# Stepwise changes to a minibinder against an HU domain-containing protein

The target is an HU domain-containing protein, or possibly one domain of it: MVSNYDNKILEVLAEAGEAGMSVHKIARHVFNASNSLFEPIEFEDVRRYVQQYVLRCSRGADALLQNVGQRGIYRLNPNSAQSQQLMLMFRDDEEEPDEGKPGGDDLSLSLF

The starting minibinder is: SLAYYNPEEDEAIYKRDNRSDARWLRKQIAAGAGPEPREYFELLRQLVARGDSDDPELAALLQ

Co-folded model of the target and the binder:
Amino acid sequence: MVSNYDNKILEVLAEAGEAGMSVHKIARHVFNASNSLFEPIEFEDVRRYVQQYVLRCSRGADALLQNVGQRGIYRLNPNSAQSQQLMLMFRDDEEEPDEGKPGGDDLSLSLF
Amino acid sequence: SLAYYNPEEDEAIYKRDNRSDARWLRKQIAAGAGPEPREYFELLRQLVARGDSDDPELAALLQ
Repeated sequence: MVSNYDNKILEVLAEAGEAGMSVHKIARHVFNASNSLFEPIEFEDVRRYVQQYVLRCSRGADALLQNVGQRGIYRLNPNSAQSQQLMLMFRDDEEEPDEGKPGGDDLSLSLF
Repeated sequence: SLAYYNPEEDEAIYKRDNRSDARWLRKQIAAGAGPEPREYFELLRQLVARGDSDDPELAALLQ
């Protein structure tokens, strides 16, 4: 359960990029992805969880997360090796397979 | 990319959420939990100390 929210938080932040995202908006995304009629949850519980998570994970210069200088706005810390790995993992999943072909068929490749 | 960023709206929501945390903390104290035993209380104390929250009720409860 706790690790499930953690992964959703990190996915949201990877998508937000360098601009980051407020705790409230992160919590809204996590809540929307987790709430259901079969397993109902409370938004304020998620929001306090997210607040605790970002505060805990933004301690120090090389922490996983960092505040972006605006109150309540956090991003993946670009100077953390762990966050760089997460950004690569989640950003690769962002794009739908365009035309469905990973093979070399872009126009520049086909010129040769 | 995610939702549109609006600094005035985000600041207002942040202040509202700080007030919500103050109400929640008051209920925890009234229930006998106290502000000291939980990691979240300590994290909120650090938040107030570094000026990232200016809600006076939250600050008073976490002293």

All structures here, and all effects of changes on binding, are computed rather than measured.

Step 1. W24Y with Q46W is predicted to weaken binding greatly. Originally, binder Trp24 rests against target Arg48 and binder Gln46 just grazes target Arg59. The variant cannot be placed reliably, so its contacts are unknown, and neither change can be blamed alone. The starting design remains the template, meaning the best design so far, on which each step builds.

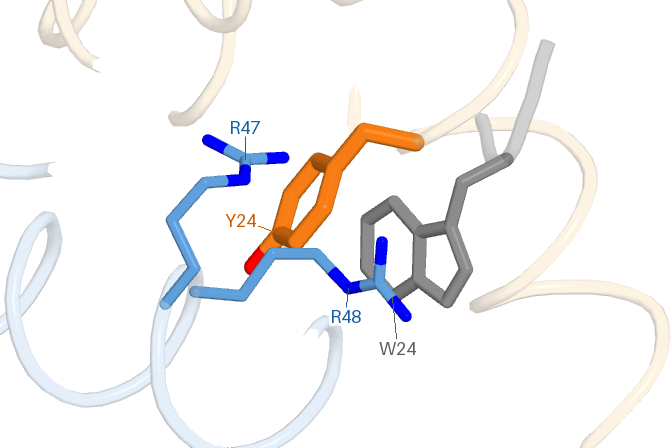
W24Y near target Arg47 and Arg48, overlaid on the template's pose, with the old side chain gray, the new one orange and target residues blue. In every panel, a dashed line is a polar contact in that particular model; the description keeps to bonds found in a majority of the models.

Step 2. With D17S and W24S, predicted affinity falls sharply. In the template, binder Asp17 forms a salt bridge with target Arg47 and a hydrogen bond with target His24. No dependable binding arrangement emerges for the variant, perhaps because serine supplies neither aspartate's charge nor tryptophan's reach toward target Arg48.

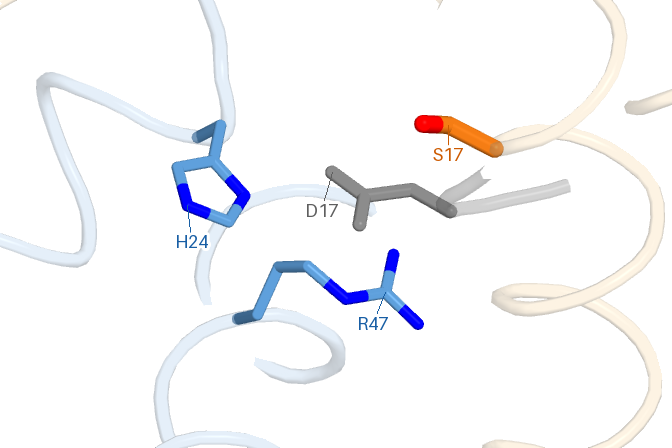
D17S on the template's pose, beside target His24 and Arg47.

Step 3. L2K plus D17Y gives a much poorer predicted binder. Binder Leu2, in a loop, normally lies against target Glu15, Ala16 and Met21. The variant's placement is uncertain, but putting a charge at this packing site and removing the acid facing target Arg47 could each be costly.

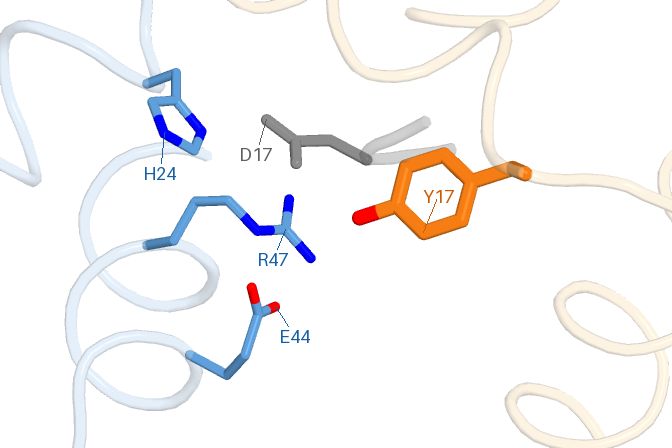
D17Y on the template's pose, with target His24, Glu44 and Arg47.

Step 4. D21S and S53E together are expected to reduce affinity severely. Asp21, on the binder's first helix, pairs with target Arg47, while binder Ser53 only brushes target Arg71. Removing the Asp21 charge is a plausible cause, though there is no trustworthy model of the new complex to confirm it.

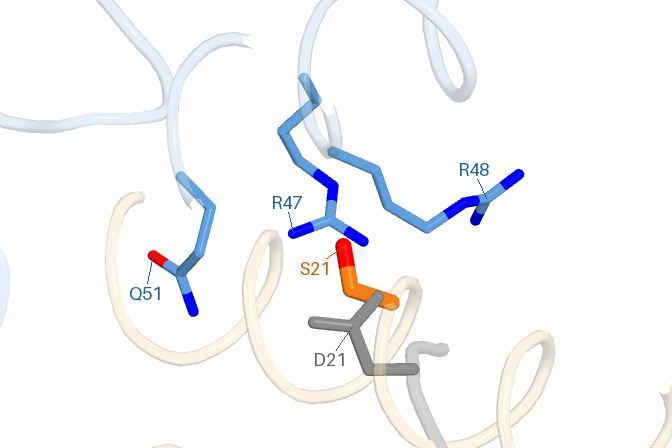
D21S on the template's pose, near target Arg47, Arg48 and Gln51.

Step 5. Q46Y alone makes the modelled interaction far weaker. Gln46, on the binder's second helix, has only a glancing contact with target Arg59, yet replacing it leaves no convincing docked arrangement. So small a contact hardly explains the loss, which suggests that the aromatic ring is itself hard to accommodate.

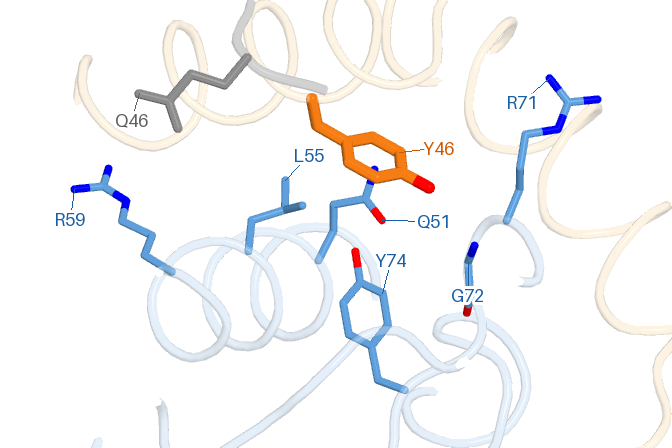
Q46Y on the template's pose, among target residues including Leu55, Arg59 and Tyr74.

Step 6. Predicted affinity falls steeply with S1A and K15H. Binder Ser1 skims target Glu15, and binder Lys15 sits near the like-charged target Arg71; neither replacement keeps a steady contact. Elsewhere, binder Tyr40 loses target Arg48 and Gln51, and binder Leu43 trades target Gln52 for Arg59. Easing a repulsion should help, so the contacts at the changed positions do not explain the result.

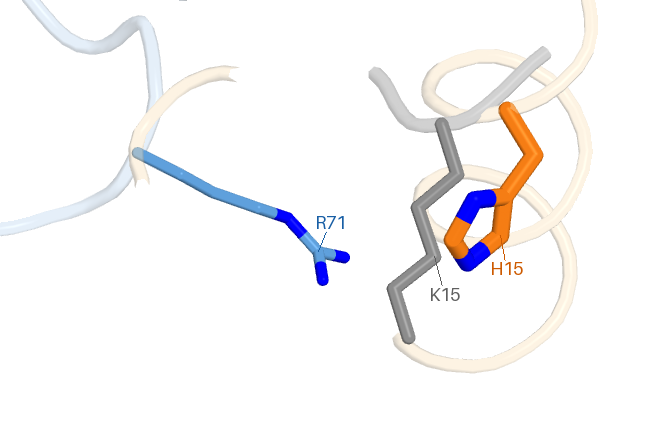
K15H beside target Arg71.

Step 7. L2N combined with D21W is predicted to weaken binding considerably. The binder gives up the leucine that meets target Met21 and the aspartate at position 21 that pairs with target Arg47. Where the variant would sit is unclear, and either loss, or the bulk of tryptophan, may be responsible.

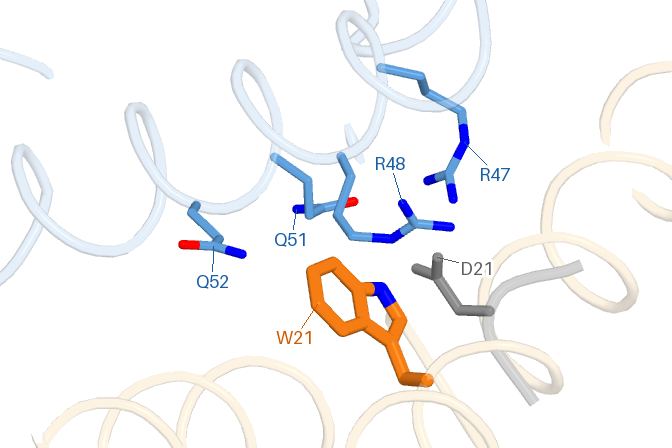
D21W with target Arg47, Arg48, Gln51 and Gln52.

Step 8. S20Y and L47N yield a far poorer predicted binder. In the template, binder Ser20 hydrogen-bonds to target Glu44, and binder Leu47 presses against target Leu55. The new contacts cannot be assigned. Polar asparagine is probably a poor partner for a leucine, although the large tyrosine may also interfere.

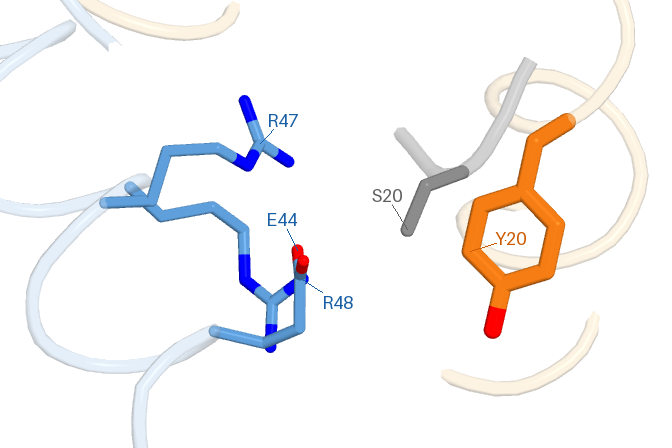
S20Y on the template's pose, near target Glu44, Arg47 and Arg48.

Step 9. Y40L is predicted to strengthen binding. Binder Tyr40 lies across target Arg48, Gln51 and Gln52, whereas leucine meets target Gln52 and Arg56. The binder shifts, gaining hydrogen bonds from its Asn18 to target Gln51 and from its Ser20 to target Arg48, and its Lys15 is no longer close to target Arg71. The benefit may come from this resettling as much as from leucine itself. Y40L enters the template.

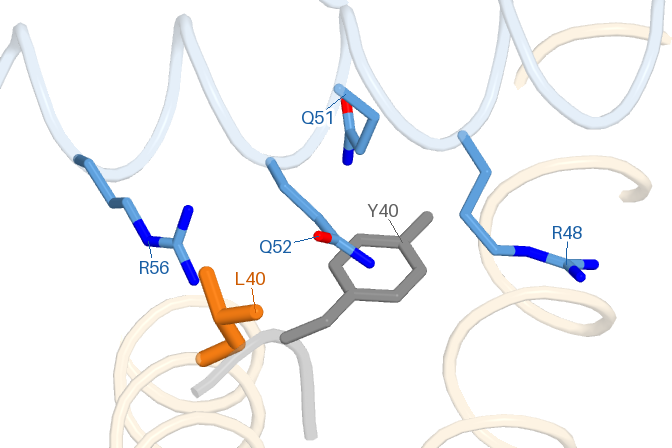
Y40L with target Arg48, Gln51, Gln52 and Arg56.

Step 10. Q46Y, tried on the new template, is expected to reduce affinity greatly. Binder Gln46 has no steady partner here, and tyrosine gains contact with target Leu55. However, the binder moves, losing the hydrogen bonds gained in step 9 and the contact between its Leu40 and target Arg56. An added contact can apparently cost more elsewhere than it earns locally.

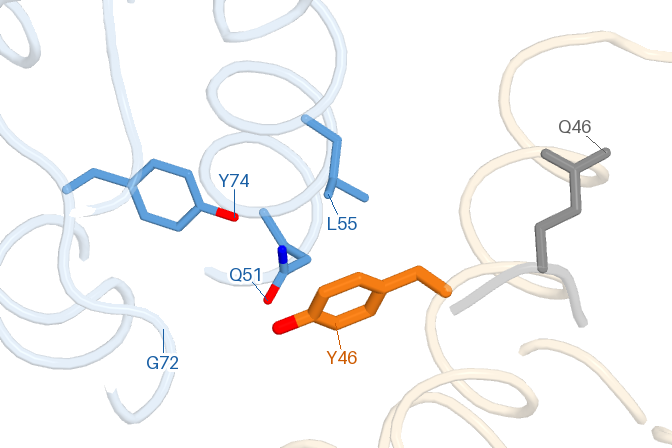
Q46Y near target Gln51, Leu55, Gly72 and Tyr74, with the template overlaid on the new pose.

Step 11. With L44V, the modelled interaction gets weaker. Binder Leu44 sits against target Leu55, which the shorter valine scarcely reaches. Both side chains are hydrophobic, so length seems to matter, and valine's lower preference for helices may contribute. The template keeps Leu44.

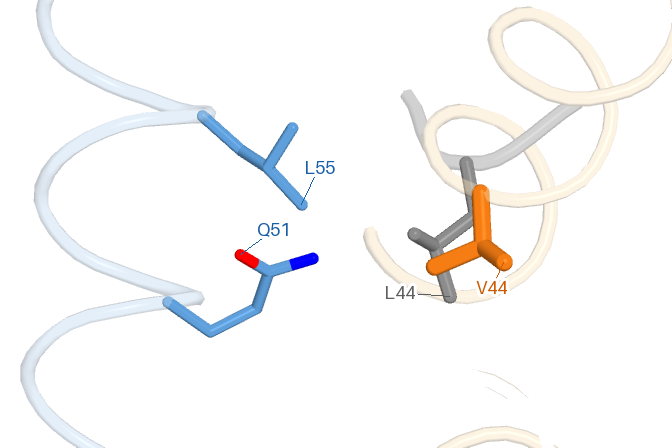
L44V beside target Gln51 and Leu55.

Step 12. Predicted affinity rises with A3K and D52L. Binder position 3 makes no lasting target contact before or after. At loop position 52, aspartate touches target Gln70, while leucine settles against target Asn67. Target Glu44 also loses its like-charge encounter with binder Asp17, along with its hydrogen bond to binder Ser20. The new loop packing is a tempting explanation, but neither change is tested alone. Both are carried forward.

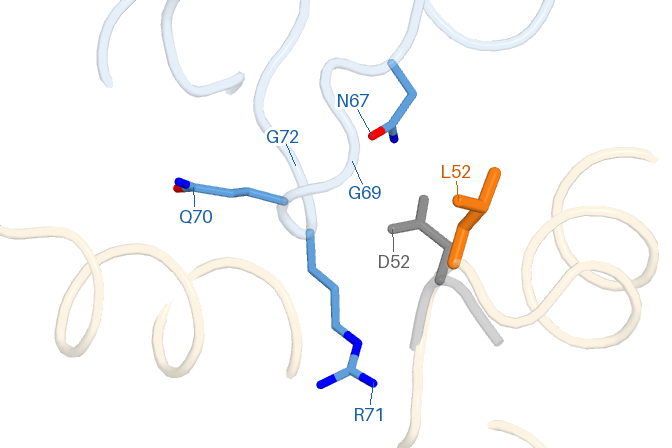
D52L with target Asn67, Gly69, Gln70, Arg71 and Gly72.

Step 13. D21S by itself is predicted to weaken binding sharply. Binder Asp21 now forms salt bridges with target Arg47 and Arg48, whereas serine manages only a hydrogen bond to Arg47. Relief from the nearby negative charge of target Glu44 does not compensate. This isolated change is the clearest sign that the arginine patch favors an acidic partner, and Asp21 stays.

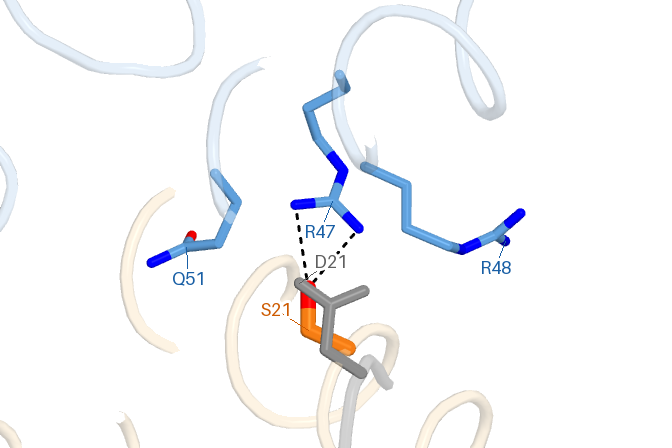
D21S facing target Arg47, Arg48 and Gln51.

Step 14. L52F produces a much poorer predicted binder. Leucine contacts target Asn67, but phenylalanine finds no stable partner. The binder also shifts, separating its Leu43 from target Arg59 and its Leu44 from target Leu55. This loop site appears to depend on shape, since a larger hydrophobic group cannot stand in for leucine.

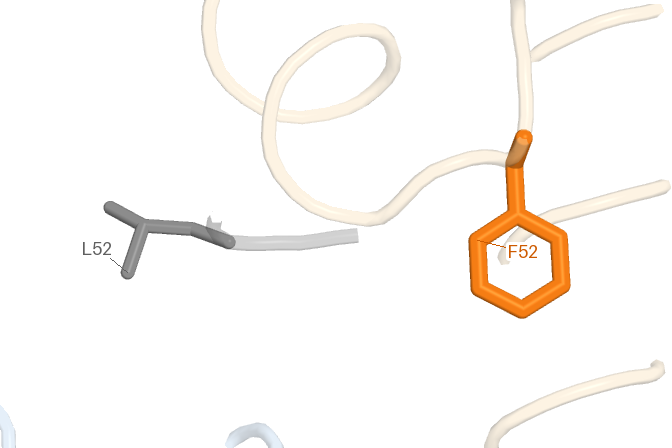
L52F, with the template overlaid on the new pose and no target residue near enough to draw.

Step 15. W24Q with L40Y is expected to enhance affinity. Where binder Trp24 leans on target Arg48, glutamine forms a hydrogen bond with it. The restored binder Tyr40 gives up target Arg56 and again covers target Arg48, Gln51 and Gln52. Binder Tyr14 also gains packing against target Val23 and Gln51, with a hydrogen bond to the latter. Since this reverses step 9, the preferred residue at position 40 may depend on its surroundings, or Gln24 may outweigh a cost of tyrosine. Both changes join the template.

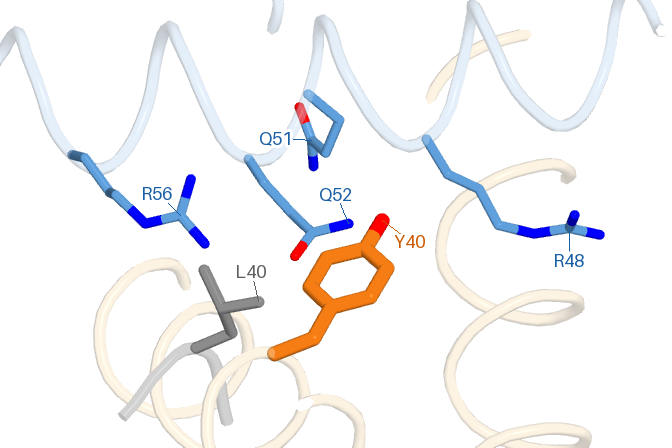
L40Y with target Arg48, Gln51, Gln52 and Arg56.

Step 16. The modelled interaction gets much weaker with L2F and L43M. In the template, binder Leu2 nestles against target Glu15, Met21 and His29, and binder Leu43 against target Gln52, Leu55 and Arg56. The variant has no reliable placement. Both replacements are hydrophobic, so at least one site may need leucine's particular shape.

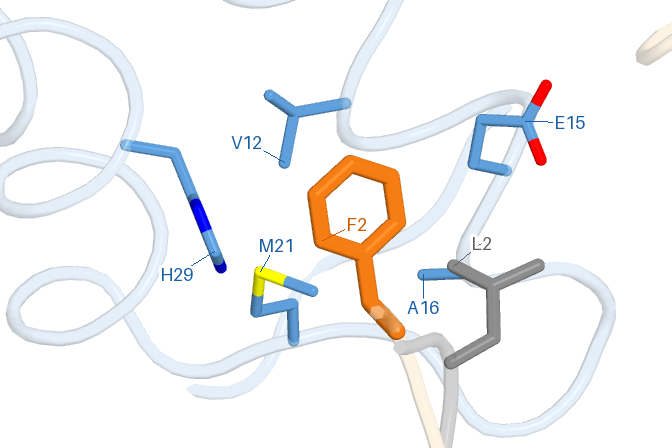
L2F among target Val12, Glu15, Ala16, Met21 and His29.

Step 17. R50E and S53T cause a large fall in predicted affinity. Binder Arg50 hydrogen-bonds to target Ser58 and to the target backbone at Leu55 and Ser58; glutamate bonds instead to target Asn67 and Tyr74. Binder position 53 loses its faint contact with target Arg71, and as the binder moves, its Tyr14 parts from target Val23 and Gln51. Arginine may anchor the end of the target helix, though its role is not isolated here.

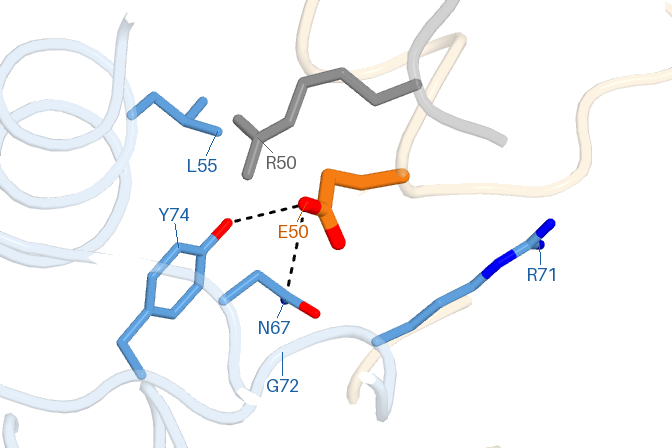
R50E near target Leu55, Asn67 and Tyr74, with the template overlaid on the new pose.

Step 18. D17L paired with L43F is expected to reduce affinity drastically. Leucine cannot reproduce the salt bridge from binder Asp17 to target Arg47, and phenylalanine may crowd the site that binder Leu43 occupies beside target Gln52, Leu55 and Arg56. Both ideas remain inferences, because the variant cannot be docked with any certainty.

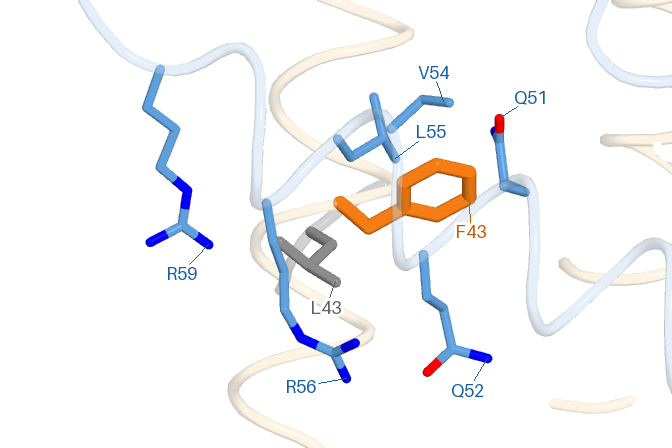
L43F on the template's pose, among target residues including Gln52, Leu55, Arg56 and Arg59.

Step 19. Y5F with S53D is predicted to weaken binding greatly. Either ring at binder position 5 only grazes target Lys25, while binder Asp53 turns a marginal contact with target Arg71 into a salt bridge. Yet the binder shifts, and its Tyr14 again loses target Val23 and Gln51. The new charge pair seems not to repay that rearrangement, and the template is unchanged.

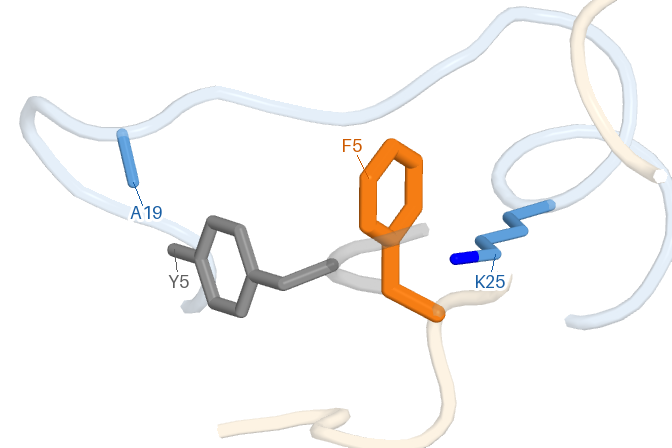
Y5F near target Ala19 and Lys25.

The best design overall comes from step 15. It differs from the start by A3K, W24Q and D52L, and is a far better predicted binder with a confidently modelled interface.

Its sequence is: SLKYYNPEEDEAIYKRDNRSDARQLRKQIAAGAGPEPREYFELLRQLVARGLSDDPELAALLQ

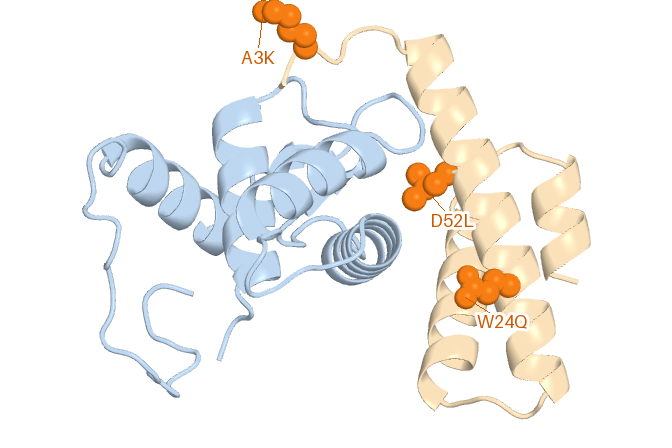
The whole final complex, with the target pale blue, the binder pale orange and the side chains that differ from the start as orange spheres.

For this target, the predictions favor an acidic, polar face on the binder's first helix opposite target Arg47 and Arg48. Binder Asp21 has the most direct support. Every replacement of binder Asp17 also fares badly, though always alongside another change. Binder Gln24 and Asn18 supply hydrogen bonds to target Arg48 and Gln51 respectively, binder Asp10 pairs with target Lys25, and binder Tyr14 offers both a ring for packing and a hydrogen bond to target Gln51.

On the binder's second helix, the models favor leucines at positions 43, 44 and 47, near target Leu55, with only Leu44 tested alone. Binder position 40 can take leucine or tyrosine, with tyrosine accompanying Gln24 in the best design, and binder Arg50 donates hydrogen bonds around target Ser58. In the binder's loops, the favored residues are Leu2 against target Met21 and Leu52 against target Asn67.

The predictions argue against removing the acids that face target Arg47, shortening binder Leu44, or placing aromatic rings at binder positions 46 and 52. They also caution against trusting any one new contact, since added packing or an extra salt bridge can accompany a shift that undoes contacts elsewhere.